A tryptophan on a β-strand marks the binding site on the target, a DUF3224 domain-containing protein from Aeromicrobium. The site also takes in several tyrosines and a loop in which a glycine precedes three prolines. The binder is a three-helix miniprotein of 63 residues. All structures and outcomes described here come from computation, and none is measured by experiment.

Target sequence: MSTETTGRFMPTGWDESVIEDIDGEGETKNGTYYPSRGVTTAKVTFQYTGDIEGTGATTYLFAYRDSKAGHADIVGYERFTGTIGGRAGSCVFRHTGSYEDGAVSDHVEVLPGLGTDELTDLAGSADVSMAGPPPEGGYEFTLTS

Starting binder sequence: MTKEELIEARIARVMAVEDKYDMPHPVLFGVFGLVRKGTMTDEEFEAMMKMLEAIAKMWAAAQ

A model of the two together, with the target as the first chain:
Amino acid sequence: MSTETTGRFMPTGWDESVIEDIDGEGETKNGTYYPSRGVTTAKVTFQYTGDIEGTGATTYLFAYRDSKAGHADIVGYERFTGTIGGRAGSCVFRHTGSYEDGAVSDHVEVLPGLGTDELTDLAGSADVSMAGPPPEGGYEFTLTS
Amino acid sequence: MTKEELIEARIARVMAVEDKYDMPHPVLFGVFGLVRKGTMTDEEFEAMMKMLEAIAKMWAAAQ
């Protein structure tokens, strides 16, 4: 039997910088340089609301196949701090995803051994799909335990 | 107007919101992808743009 806990999330901060610029033919958008093909790192903060409530601090690596068109692979680690189903603490999510064919897909795993307080033994996963604008309150995040 | 021309015009409108509110380009990948599929009616597109403007203002306020 599985348990599902749902929240919504929105980014609240985004600081991205290039690591590898394959072609040297990138573009600057709103103060950030995006290699057309290359690798970046991004520090992204999230606000969660709902039955998952709190903040996330995430460091991503993005591997852009085409930054203008939004084709990329995504990996990252996020420390969530807050409450999940009324249980308070922190935990670490591992993100593995991509942007392809008009959608962002992100598989999320709760990493064992990195929880605190009431979340010490939290386990589970989520699959997040982001197409179009977020609904009111943000994209849905459903953790299945 | 051709389907390709309509999509291009719609992409430009989304990019204008991105630029106006200094949104990070990756935040809008899902929106760009939906527009590029070319399946939205004008009514659907305009409803999406109203929602996008609201989201953009939330992003701007968080900065």

Each variant is made from, and compared with, the template, which is the best design so far. The first template is the starting binder, and every swap is in the binder.

With E to P at position 18, predicted affinity is greatly diminished versus the template. E18 lies in helix 1, where its backbone hydrogen-bonds to target N30. The variant cannot be placed reliably on the target. Proline may distort the helix, and it also removes a negative charge near target K29.

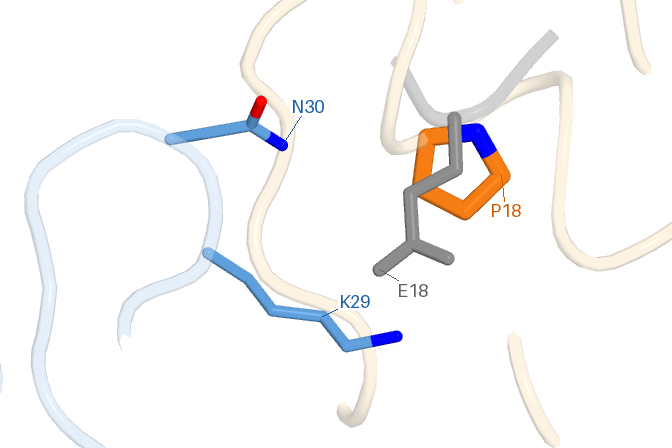
E to P at position 18 beside target K29 and N30, with the old side chain in gray, the new one in orange and target residues in blue. Dashes in these pictures mark polar contacts in a single prediction; the text counts only contacts that most of the models share.

According to the model, L to K at position 34 likely has little effect on binding. L34, in helix 2, rests against target G132, which lysine only grazes. Close contact from leucine therefore seems dispensable, and the template is unchanged.

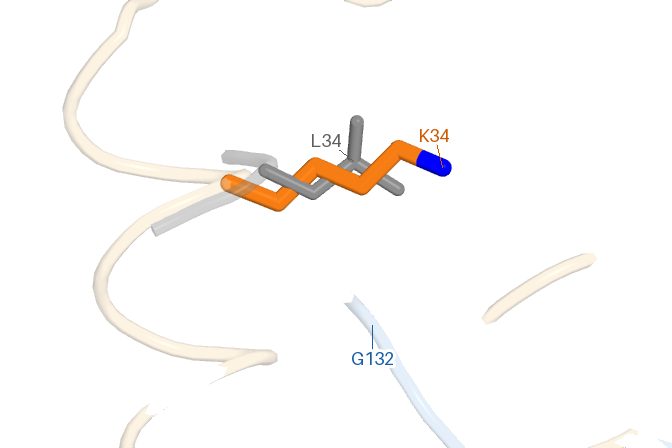
L to K at position 34, with target G132.

Following R to V at position 36, the modelled complex is less stable. R36 reaches from helix 2 to hydrogen-bond with the backbone of target A69. Valine's short, nonpolar side chain cannot make that bond, which may explain the loss, although the variant's placement is uncertain.

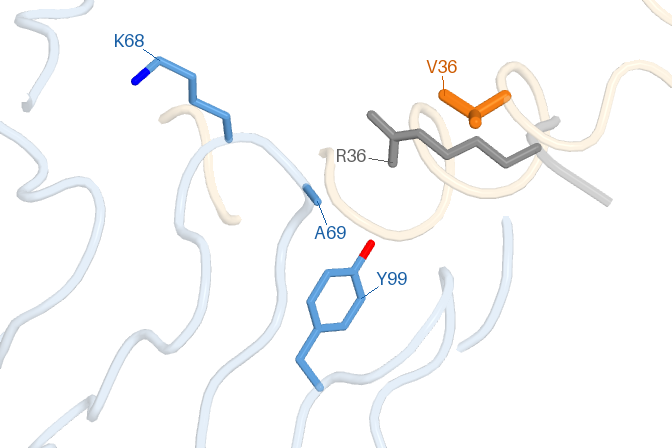
R to V at position 36, with target K68, A69 and Y99.

The expected effect of F to Q at position 29, together with W to Y at position 59, is much weaker binding. In the template, F29 of helix 2 sits among target Y64, G70 and Y99, while W59 of helix 3 covers target P11, T12 and G13. No dependable arrangement emerges for the variant. Both swaps reduce aromatic surface, but their effects cannot be separated.

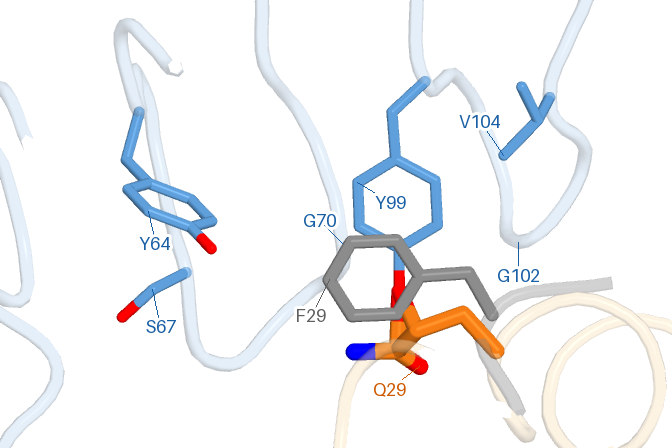
F to Q at position 29, with target Y64, S67, G70, Y99, G102 and V104.

Within the binder, R to K at position 36 leaves computed affinity about the same. Lysine gives up the hydrogen bond to target A69 and only brushes target K68 and A69. Since lysine is tolerated and valine is not, length or positive charge probably matters more than the bond itself. The template keeps R36.

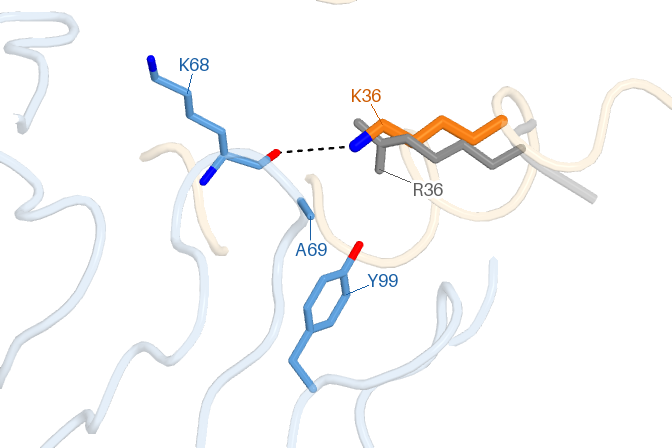
R to K at position 36, with target K68, A69 and Y99.

With K to Y at position 37, predicted affinity falls far below that of the template. K37, in helix 2, makes only glancing contact with target D101, and the tyrosine variant has no well-defined position on the target. A lost attraction between opposite charges is plausible, but so light a contact does not explain the size of the drop.

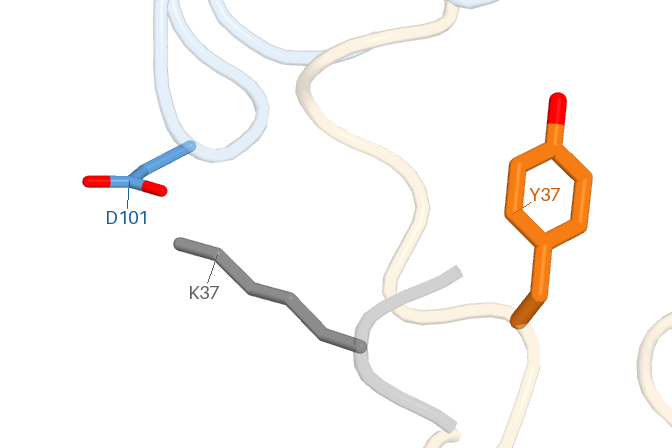
K to Y at position 37, laid onto the template's pose, with target D101.

The model indicates that P to A at position 26, combined with G to F at position 30, likely diminishes binding. In helix 2, P26 nestles against target W14 and Y34, and G30 shares a backbone-to-backbone hydrogen bond with target G132. The variant's contacts are unresolved. A phenyl ring may crowd the close approach of the backbones, or alanine may fit the aromatic rings less well.

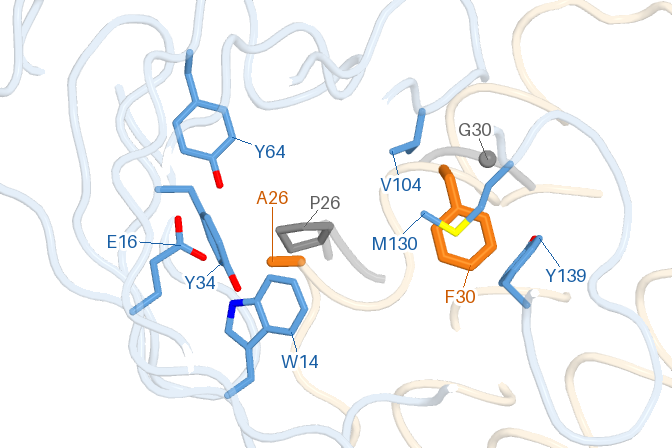
P to A at position 26 and G to F at position 30, with target residues including W14, Y34, V104 and M130.

After E to N at position 18, the complex is predicted to be far less stable. The backbone bond to target N30 does not in principle require glutamate, yet the asparagine variant yields no trustworthy placement. Like proline, asparagine lacks the charge and suits a helix less well, and either property could contribute.

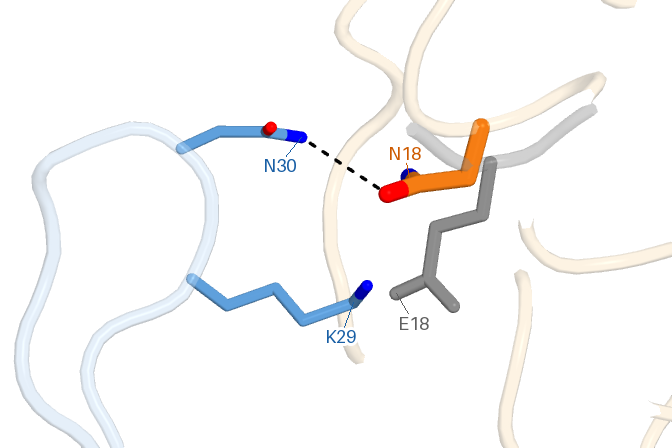
E to N at position 18, with target K29 and N30.

The likely effect of P to M at position 24 is that modelled binding gets much weaker. P24 occupies the loop before helix 2 and leans on target W14, whereas methionine's contacts cannot be assigned with confidence. The rigid proline ring may both fit the tryptophan and hold the loop in shape.

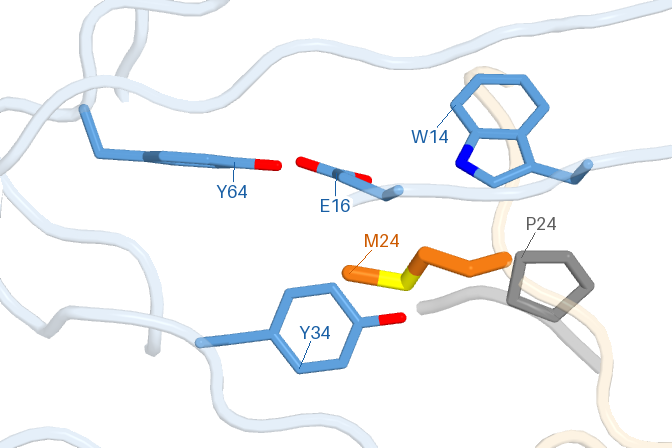
P to M at position 24, with target W14, E16, Y34 and Y64.

Swapping M to Q at position 51 increases the binder's predicted affinity. M51, in helix 3, lies against target P133, while glutamine touches it only lightly, so the contacts do not account for the gain. A polar side chain may be better suited to the edge of the interface. This variant becomes the template.

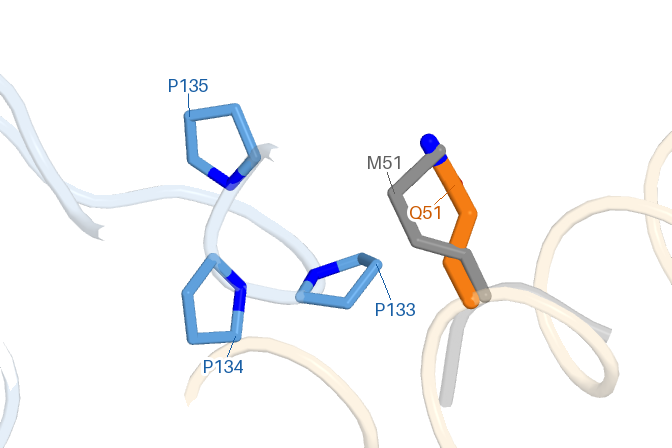
M to Q at position 51, with target P133, P134 and P135.

With Q to Y at position 63, computed affinity is sharply diminished. Q63, the binder's last residue, hydrogen-bonds to the backbone of target T12. The variant's binding geometry is uncertain, but a bulky ring may be unable to reproduce the bond made by the flexible amide.

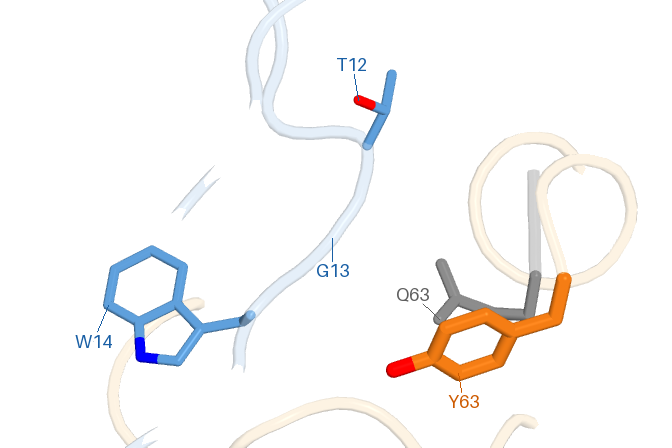
Q to Y at position 63, with target T12, G13 and W14.

From what the model says, I to W at position 55 likely enhances binding. I55, in helix 3, contacts target M10 and P134, and tryptophan keeps both while adding target P133. Binder Q51 now hydrogen-bonds to the backbone of that proline, binder L52 settles against it, and binder F29 gains target S67. The broad indole ring probably complements the proline-rich loop better than isoleucine does. W55 joins Q51 in the template.

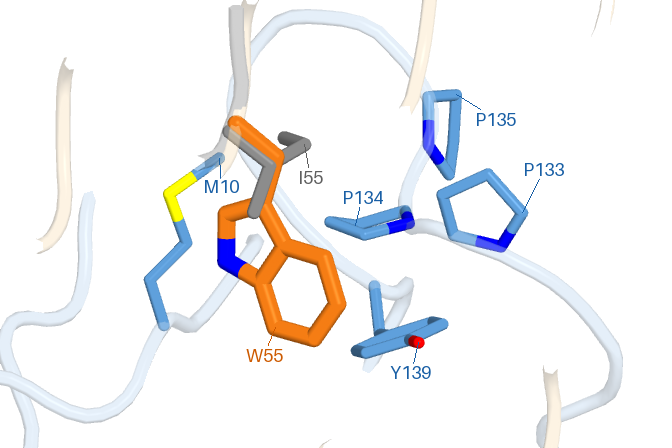
I to W at position 55, with target M10, P133, P134, P135 and Y139.

Following L to Y at position 34, the computed complex is less stable. In this template L34 only skims target G102 and G132. Tyrosine presses more closely on G132, and binder W55 reaches target Y139, but the contacts just gained by binder F29, Q51 and L52 disappear. Accommodating the ring may shift the binder at a cost to the wider interface.

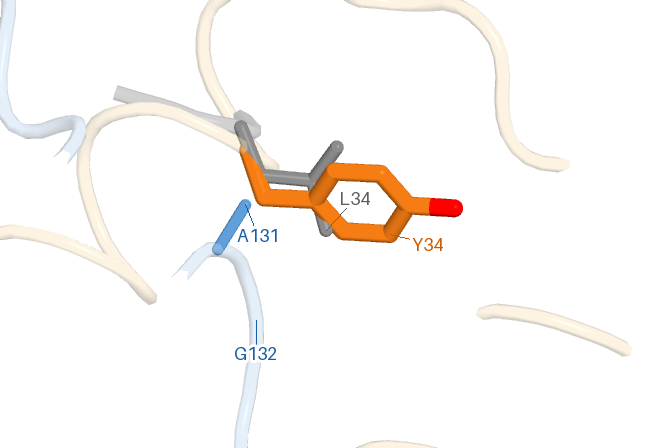
L to Y at position 34, with target A131 and G132.

E to K at position 18 is expected to make binding much weaker. Here E18 is in marginal contact with target K29 and N30. Lysine forms a hydrogen bond to N30, while binder W55 gains target P11 and binder F29 loses target S67. The new bond evidently does not compensate, perhaps because a positive charge now sits near target K29.

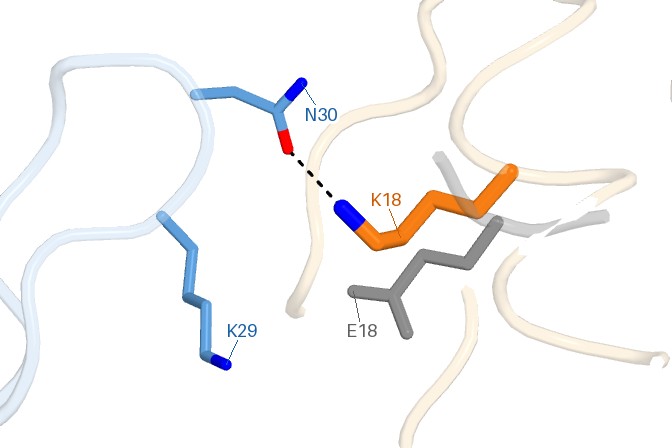
E to K at position 18, with target K29 and N30.

Within the binder, V to M at position 27 and L to K at position 34 together increase predicted affinity. In helix 2, M27 retains valine's contact with target W14 and extends to target P11. K34 lies against target G132, which leucine only skimmed, and binder W55 adds target P11 and Y139. The earlier neutral result for K34 points toward methionine's longer reach, but that result comes from a different template, so the gain belongs to the pair. Both swaps are carried forward.

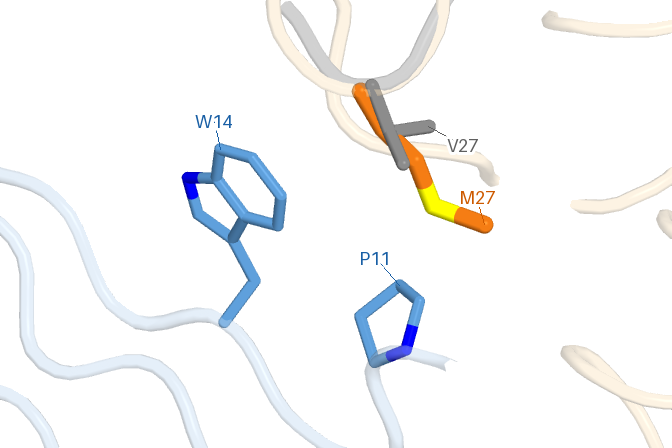
V to M at position 27, with target P11 and W14.

With E to L at position 18 and D to M at position 22, modelled affinity is greatly diminished. E18 forms a salt bridge with target K29 in this template, whereas leucine merely grazes target N30. In the loop after helix 1, M22 meets N30 more fully than D22 does.

Helix 2 also changes its contacts. Binder H25 loses its backbone bond to target Y34, binder P26 gains one to target Y99, and binder F29 trades target Y64 and G70 for W14 and V104. Neither swap is isolated, although a need for negative charge near target K29 would fit every variant at position 18.

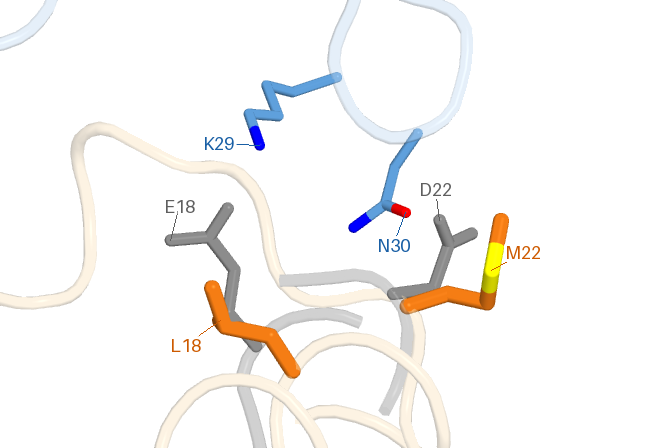
E to L at position 18 and D to M at position 22, with target K29 and N30.

The best design overall carries V to M at position 27, L to K at position 34, M to Q at position 51 and I to W at position 55. It is predicted to bind far better than the starting binder, and its interface is modelled with confidence.

Final binder sequence: MTKEELIEARIARVMAVEDKYDMPHPMLFGVFGKVRKGTMTDEEFEAMMKQLEAWAKMWAAAQ

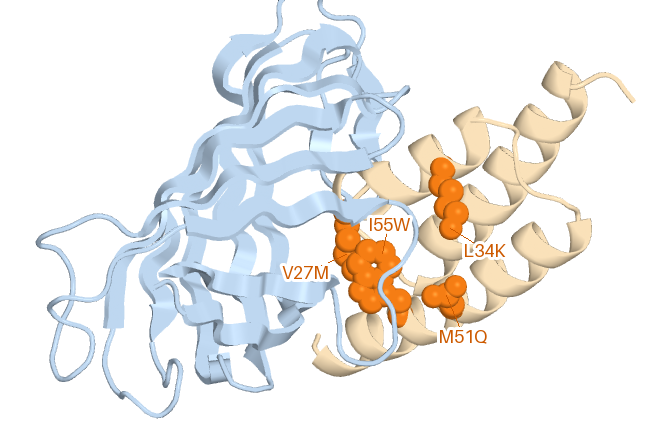
The whole final complex, with the target in pale blue, the binder in pale orange and side chains that differ from the start as orange spheres.

For this target, the predictions favor a nonpolar core built largely from rings. Binder P24, P26 and M27 gather around target W14, an aromatic residue at position 29 sits by target Y64 and Y99, and glycine at position 30 bonds to the backbone of target G132. In helix 3, tryptophans at positions 55 and 59 cover the target's proline-rich loop and its strand from M10 to G13. Single swaps support the choices at positions 24 and 55, while those at 26, 27, 29, 30 and 59 rest on contacts and paired swaps.

Around that core, the predictions favor charged and polar binder residues: glutamate at 18 near target K29, arginine or lysine at 36, lysine at 37 near target D101, and glutamine at 51 and 63. Position 34 accepts leucine or lysine. The changes to avoid are removing or reversing the charge at 18, giving up the proline at 24, placing a short nonpolar side chain at 36, and introducing tyrosine at 34, 37 or 63.